Biochemist: The target is the bacterial transcription termination/antitermination protein NusG.

Target sequence: MENHDDSLEPEQAGGHLCHTPPGKEWYALYVQVNHEKEVVKRLEQKEVGCFLPLMETWSKRRDRRKKIQLPMFPGYVFVHVLRDSYVHLTVVKTPGALSLLHNSQGPLSIPSYQVENLRTMINSIQPLEIHPYLRQGDWVHVVRGPLAGCIGILNRVDPKKGRLIVSVDIIKKSVSVELDLEDVEPAIAPICM

Starting binder: QFSADQLLFFLELLEGLKNGKFKSFDELLEELYKIFKDYDDWEIFFLYSRYMRKLFKKYKKKQ

The two are predicted to dock like this:
């Protein structure tokens, strides 16, 4: 691709960390929910640059926990394409794709530093080891703090603060304690391991 | 599912987090809740909250 006669005027994309060809911009592609990974596969088959931010979490099945990856932005895939209406149409016609995020002036590009920051932030987080969806009545293990090692039952949640009220048995006595979400993990012992 | 406005808001929230805009996790959590206040699935909010707390700890140290 590059015209490197004097080997000299290569596009600056080669060899730099950013594998961004000149003229390409990031856009958000709205897709059918739960079809994000399929749309990514189809886009990659067309050699369209794309990025699907994922969060590792546990499945919702209570009897057996598995790590799964959920889209951080449900229903969206980021695409890296030329600012060209023909190219944009080709992307939107991908099965499962619905539209590009746009405003009154057309498709809205996302600053590349925001996409790079997002990638860096996601890569800086170690995979979740123990954090399923928690429901009132679920068993939890306390894994940090003075009550570490105890098993309790989730009584309620304060959604504004992201804190949990957990009943913990201590010396044949139940007490309710306020815990942070990161201080507990699902209890496996009551059902199966 | 996120609306376009929620997507853009969340991107700005993450930018602020990376740049140290929030002095406490409670400040960050209040902004995050604006995305989820109309949802009736509090479990999803807690998943995001836990994720954001790990990010907050990481970028708070980098000051």
């Amino acid at each position: 691709m590059e015209n490197h006669d004097d080997s000299l005027e290569p596009e600056q994309a080669g060899g730099h960390l950013c594998h961004t060809p000149p003229g390409k911009e990031w856009y958000a592609l709205y897709v059918q929910v739960n079809h994000e990974k399929e749309v990514v596969k189809r886009l990659e088959q067309k050699e369209v640059g794309c990025f699907l931010p994922l969060m590792e979490t546990w499945s919702k099945r209570r009897d057996r926990r598995k790590k799964i990856q959920l889209p951080m932005f449900p229903g969206y895939v980021f695409v890296h394409v030329l600012r060209d209406s023909y190219v944009h149409l080709t992307v939107v016609k991908t099965p499962g794709a619905l539209s590009l995020l746009h405003n009154s002036q057309g498709p809205l590009s996302i600053p590349s530093y925001q996409v790079e920051n997002l990638r860096t932030m996601i890569n800086s987080i170690q995979p979740l080891e123990i954090h399923p969806y928690l429901r009132q009545g679920d068993w939890v293990h306390v894994v940090r703090g003075p009550l570490a090692g105890c098993i309790g039952i989730l009584n309620r949640v304060d959604p504004k603060k992201g804190r949990l009220i957990v009943s913990v048995d201590i010396i044949k006595k139940s007490v309710s304690v306020e815990l942070d979400l990161e201080d507990v993990e699902p209890a496996i012992a009551p059902i199966c391991m | 599912q996120f609306s376009a406005d929620q997507l853009l808001f969340f991107l700005e929230l993450l930018e602020g987090l990376k740049n140290g805009k929030f002095k406490s996790f409670d400040e960050l959590l209040e902004e995050l809740y604006k995305i989820f206040k109309d949802y009736d699935d509090w479990e999803i909010f807690f998943l995001y909250s836990r994720y954001m707390r790990k990010l907050f700890k990481k970028y708070k140290k980098k000051q």

Structural biologist: Every structure and binding outcome we discuss is a computed prediction, not a measurement.

Biochemist: The first design carries p.Tyr51Ile, in the binder's third helix, where the tyrosine rests against target Met55, Met72 and Ile125. What happens?

Structural biologist: It is predicted to be neutral, so the starting binder remains the working design. Isoleucine only grazes target Met55, Ile122 and Ile125, which suggests the ring's close fit is dispensable.

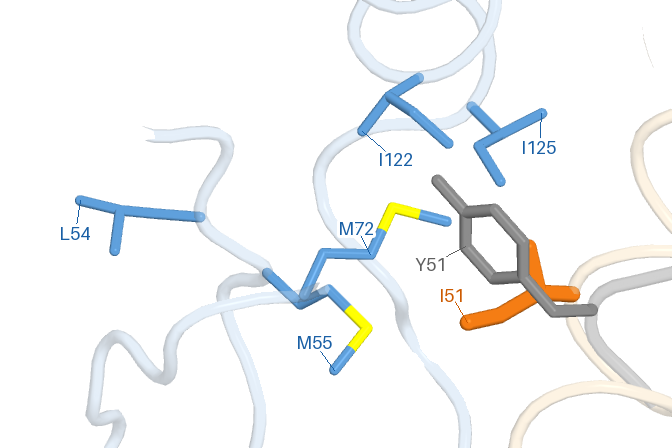
The p.Tyr51Ile site with target Met55, Met72 and Ile125; close-ups show the old side chain gray, the new one orange and target residues blue. Throughout, dashed lines are the polar contacts of just the one model drawn; the text goes by what most predictions agree on, which may be fewer bonds.

Biochemist: What about p.Arg53Lys? This third-helix arginine forms salt bridges with target Asp180 and Glu182, though it lies near the like-charged Arg163.

Structural biologist: Predicted binding is about the same. Lysine finds no lasting partner, so those bridges seem to add little overall. Arginine stays.

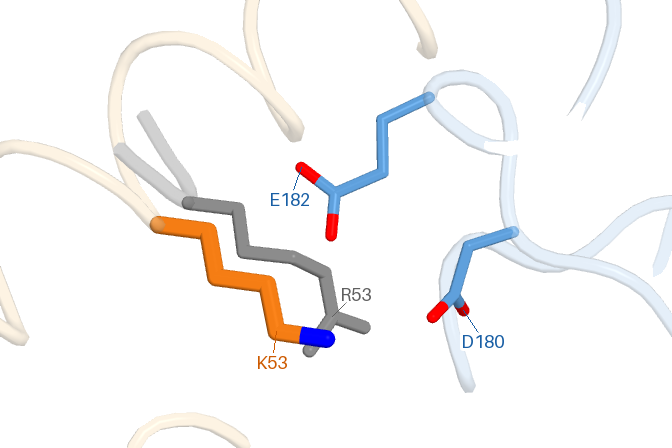
The p.Arg53Lys site with target Asp180 and Glu182.

Biochemist: In the first helix, Leu14 touches target Met72 and Met121. How does p.Leu14Ala fare?

Structural biologist: Computed binding goes down sharply. Alanine keeps Met121 but loses Met72, and its lone methyl group probably leaves a hydrophobic space unfilled.

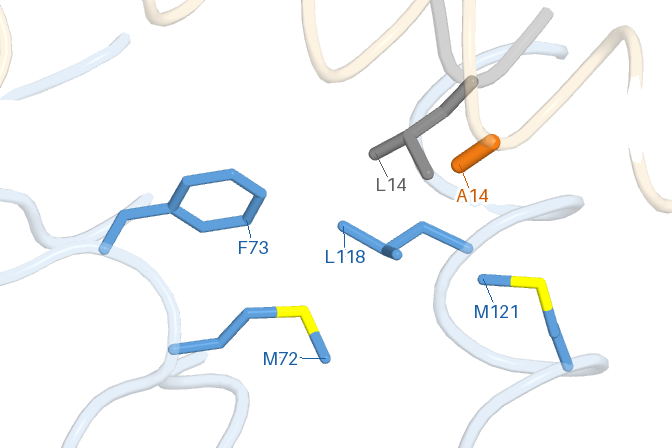
The p.Leu14Ala site with target Met72, Phe73, Leu118 and Met121.

Biochemist: One turn earlier, Phe10 lies against target Met72 and Phe73. And p.Phe10Trp?

Structural biologist: That design is expected to be a weaker binder. Tryptophan keeps both partners, but binder Tyr48 moves its hydrogen bond from the backbone of target Met72 to that of Pro71. The bigger ring may crowd its neighbour.

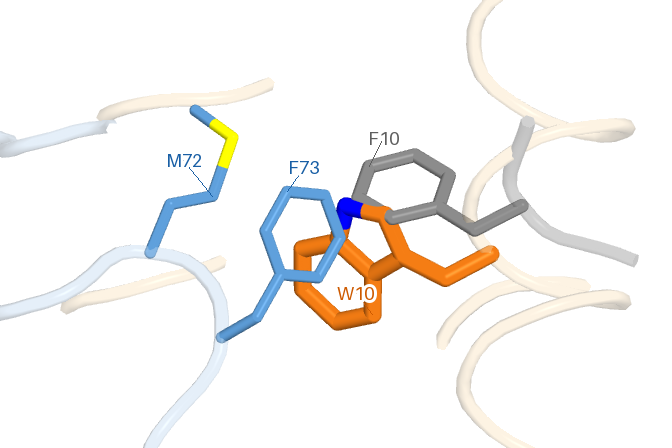
The p.Phe10Trp site with target Met72 and Phe73.

Biochemist: Back in the third helix, Lys54 leans on target Ile125. What does p.Lys54Arg do?

Structural biologist: Predicted binding is weaker. Arginine keeps both the charge and the Ile125 contact, so the contacts don't explain the drop.

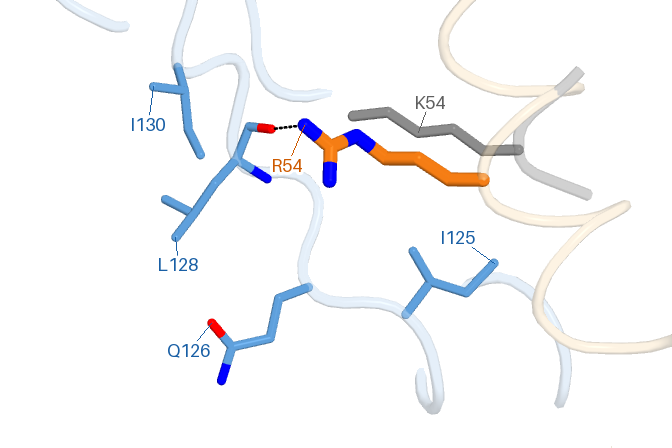
The p.Lys54Arg site with target Ile125, Gln126, Leu128 and Ile130.

Biochemist: Then p.Tyr48Trp, in the same helix. The tyrosine touches target Met55 and hydrogen-bonds to the Met72 backbone.

Structural biologist: It is predicted to be strongly deleterious. Tryptophan lies against Met72 but gives up both the hydrogen bond and Met55, and binder Ala4 and Leu8 lose contacts too. The site probably suits tyrosine's narrower ring and terminal hydroxyl.

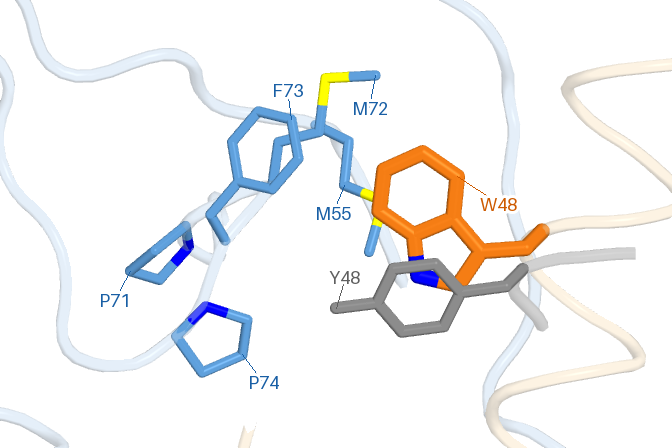
The p.Tyr48Trp site with target Met55, Pro71, Met72, Phe73 and Pro74.

Biochemist: Lys18, in the first helix, runs alongside target Asn117 and Met121. What comes of p.Lys18Phe?

Structural biologist: Computed binding goes up, and this becomes the working design. Phenylalanine keeps both partners and adds target Thr120, while binder Tyr59 gains a hydrogen bond to target Ser124. A broad, uncharged ring likely covers this stretch of target helix better than a flexible lysine.

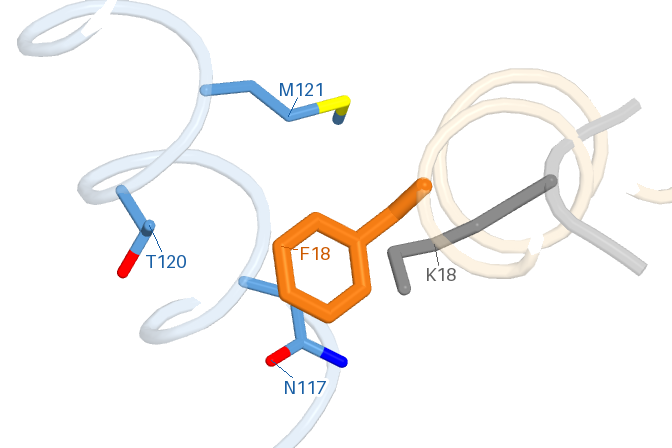
The p.Lys18Phe site with target Asn117, Thr120 and Met121.

Biochemist: And p.Phe18Ile, replacing that ring on target Asn117, Thr120 and Met121?

Structural biologist: It is predicted to bind far worse. Isoleucine reaches only Asn117, and binder Leu11 loses target Phe73 and Phe78. Hydrophobicity alone seems insufficient: lysine and phenylalanine both extend to Met121, whereas this short, branched side chain does not. Phe18 stays.

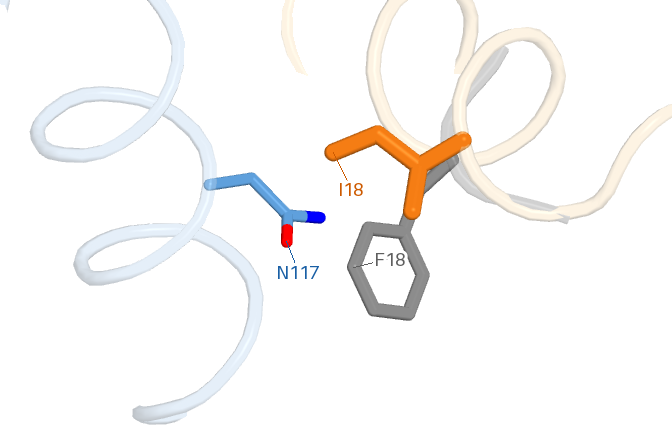
The p.Phe18Ile site with target Asn117, the old binder laid onto the new pose.

Biochemist: Early in the first helix, Ala4 touches target Leu101 in the working design. How about p.Ala4Leu?

Structural biologist: Predicted binding hardly changes, and alanine is kept. Leucine still meets Leu101, but the binder shifts and its Leu8 loses that same partner, so the added bulk may simply redistribute contacts.

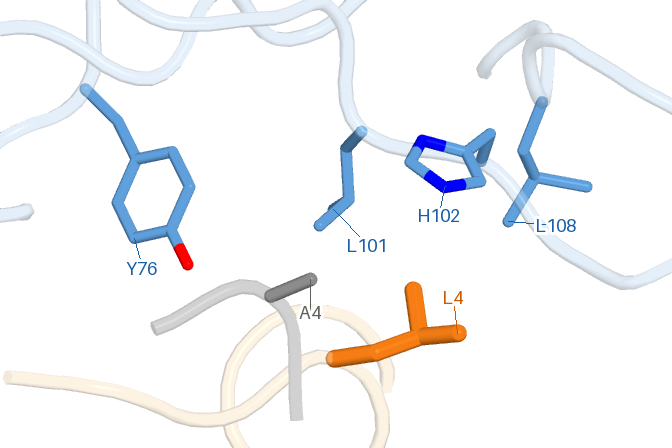
The p.Ala4Leu site with target Tyr76, Leu101, His102 and Leu108.

Biochemist: Glu43, in the third helix, sits against target Arg135. What follows from p.Glu43Leu?

Structural biologist: Expect a much weaker binder, the predictions say. Leucine meets target Leu134 instead, and binder Leu11 again loses target Phe73 and Phe78. An acid beside Arg135, a salt bridge in the starting design, may help hold the binder in register.

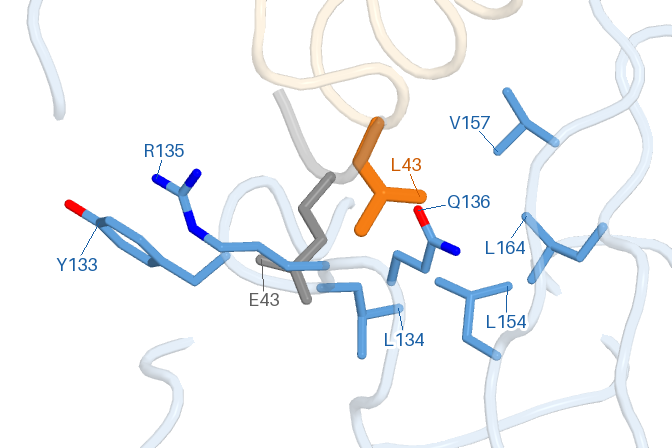
The p.Glu43Leu site with target Tyr133, Leu134 and Arg135 among its neighbours.

Biochemist: Leu11 itself nestles among target Phe73, Phe78 and Ile110. What about p.Leu11Asp?

Structural biologist: Computed binding falls steeply. The binder has no reliable placement, so I can't describe new contacts. Burying a carboxylate among those nonpolar side chains would presumably be costly.

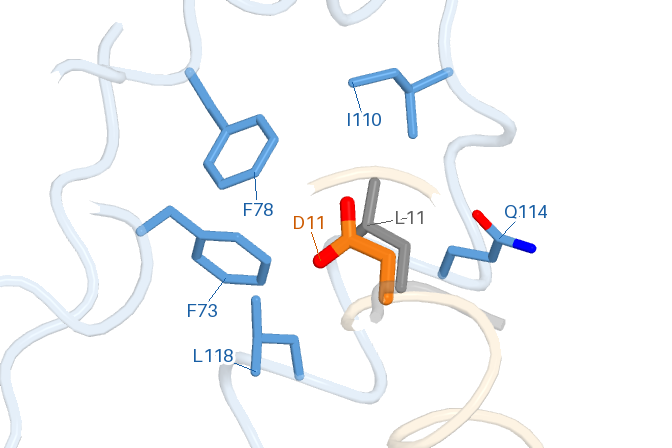
The p.Leu11Asp variant laid onto the earlier pose, with target Phe73, Phe78 and Ile110 among its neighbours.

Biochemist: Lys54 only brushes target Ile125 in the working design. How does p.Lys54Met do?

Structural biologist: Predicted binding is much weaker. Methionine skims target Ser124, Ile125, Gln126 and Leu128, while binder Leu11 leaves both its aromatic partners. Lost charge can't be the whole story, since arginine also fared worse. The local contacts don't reveal why lysine is preferred.

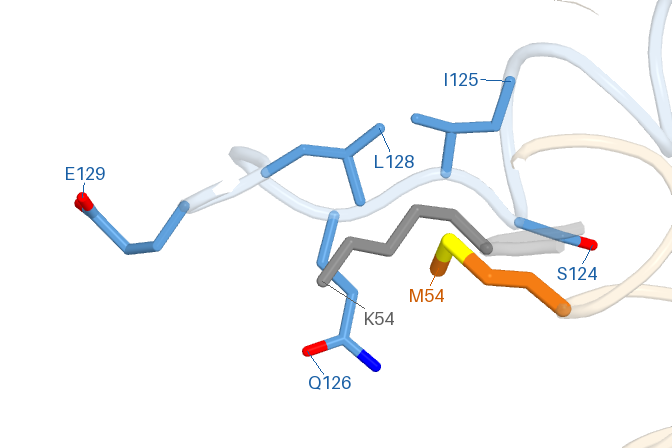
The p.Lys54Met site with target Ser124, Ile125, Gln126, Leu128 and Glu129.

Biochemist: Leu17, in the first helix, makes glancing contact with target Met121. And p.Leu17Asn?

Structural biologist: That is predicted to be highly deleterious. Asparagine has no stable target contact, the binder shifts, and its Leu11 loses target Phe73 and Phe78. Leucine may mainly support the binder's own fold, and asparagine is a poorer helix former.

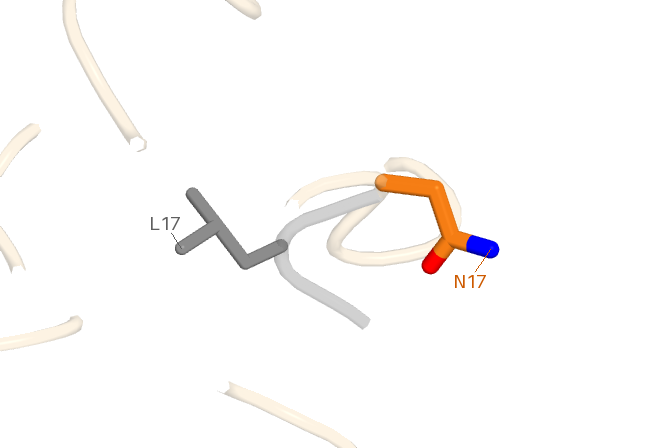
The p.Leu17Asn site, the old binder laid onto the new pose, with no target residue close enough to draw.

Biochemist: In the same helix, Leu7 touches target Phe73 and Tyr76. What does p.Leu7Phe do?

Structural biologist: It is predicted to bind better and becomes the working design, with Phe18 retained. The ring keeps both partners and adds target Ala28, Phe78, Leu101 and Ile110, taking over Phe78 from binder Leu11. It appears to fill an aromatic-lined pocket that leucine only partly occupies.

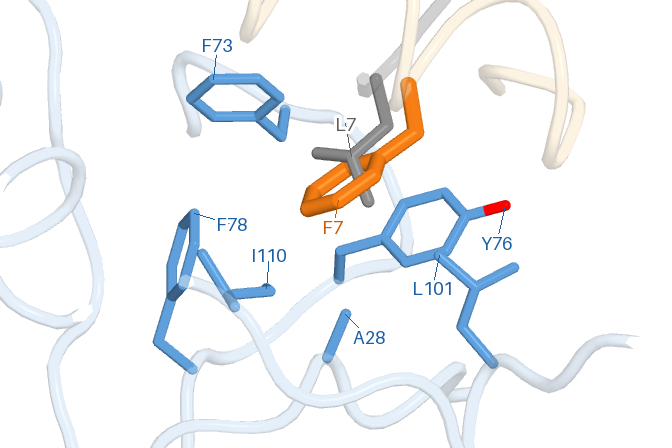
The p.Leu7Phe site with target Ala28, Phe73, Tyr76, Phe78, Leu101 and Ile110.

Biochemist: The backbone of Ala4 now hydrogen-bonds to target Tyr76. What about p.Ala4Pro?

Structural biologist: The mutation is predicted to be neutral and isn't carried forward. Proline lacks an amide hydrogen and loses that bond, but touches target Leu101. Helix starts often accept proline, and with leucine also tolerated, this position looks permissive.

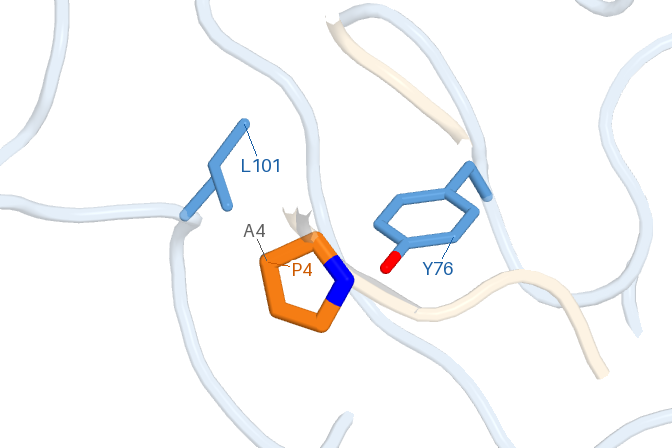
The p.Ala4Pro site with target Tyr76 and Leu101.

Biochemist: Late in the third helix, Lys58 touches target Ser124. And p.Lys58Trp?

Structural biologist: Computed binding holds level, so lysine stays. Tryptophan spreads over target Thr120, Met121, Ser124 and Ile125, but binder Lys57 loses its salt bridge to target Glu182, and binder Arg50 leaves target Leu181. Gains and losses may cancel.

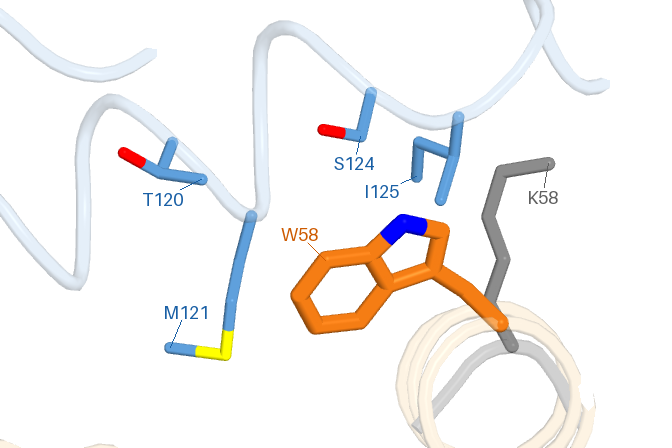
The p.Lys58Trp site with target Thr120, Met121, Ser124 and Ile125.

Biochemist: Lys61, in the binder's tail, has no persistent target contact. What happens with p.Lys61Ala?

Structural biologist: Predicted binding is essentially unchanged, as is the working design. Alanine makes no lasting contact either, so the position probably lies outside the interface.

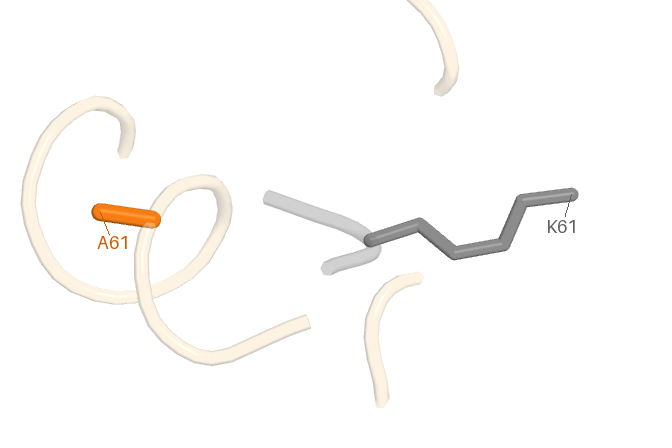
The p.Lys61Ala site, the old binder laid onto the new pose, with no target residue close enough to draw.

Biochemist: Glu15, in the first helix, touches target Tyr113 and Gln114 and hydrogen-bonds to Asn117. How does p.Glu15Asn fare?

Structural biologist: It is predicted to bind about as well, and glutamate stays. Asparagine loses Tyr113 but keeps Gln114 and the Asn117 bond, adding another to the Gln114 backbone. Hydrogen bonding seems to matter more here than charge.

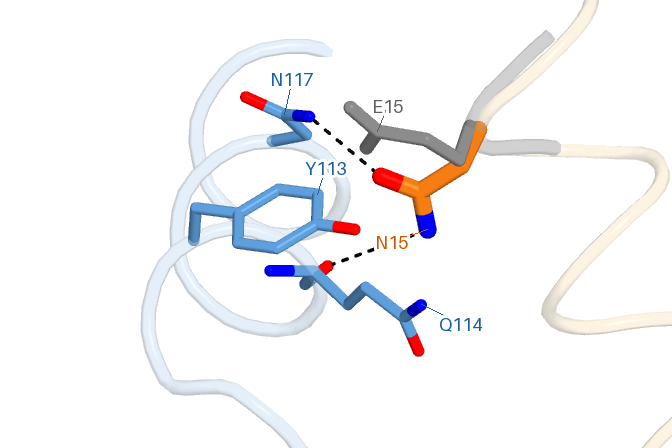
The p.Glu15Asn site with target Tyr113, Gln114 and Asn117.

Biochemist: Which design is best overall?

Structural biologist: The one combining p.Lys18Phe and p.Leu7Phe. It is expected to be a far stronger binder than the start, and its modelled interface is confident.

Final binder: QFSADQFLFFLELLEGLFNGKFKSFDELLEELYKIFKDYDDWEIFFLYSRYMRKLFKKYKKKQ

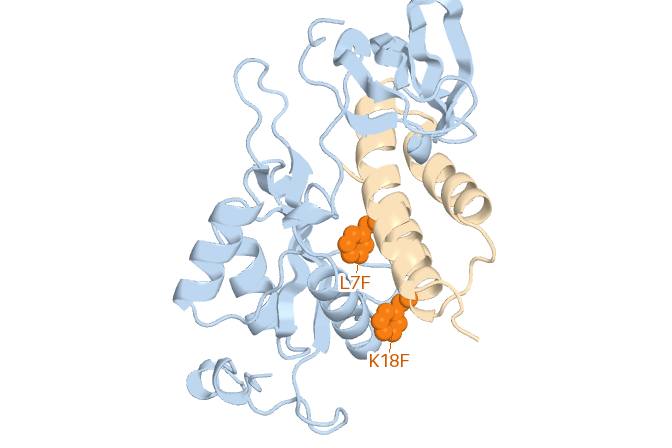
The final complex, with the target pale blue, the binder pale orange and the side chains that differ from the start as orange spheres.

Biochemist: So what does this target want from a binder?

Structural biologist: The predictions favor a well-fitted hydrophobic face on the binder's first helix. That means phenylalanine at 7 for the pocket around target Phe73, Tyr76 and Phe78, leucines at 11 and 14, phenylalanine rather than tryptophan at 10, and a ring at 18 spanning target Asn117, Thr120 and Met121.

On the third helix, they favor Tyr48 bonding to the target's Met72 backbone and Glu43 beside target Arg135. Binder Leu17 and Lys54 are worth keeping despite their sparse contacts. Binder Trp42 and Phe46 cover the area around target Val157, but no mutation probes their importance. Positions 4, 15, 51, 53, 58 and 61 tolerate the substitutions tried, without predicted gain.

The predictions argue against a buried charge at 11, a small side chain at 14, a polar one at 17, a short branched one at 18, a nonpolar one at 43 and an oversized ring at 10 or 48. Added bulk seems to pay only where the target has room for it and the rest of the interface stays seated.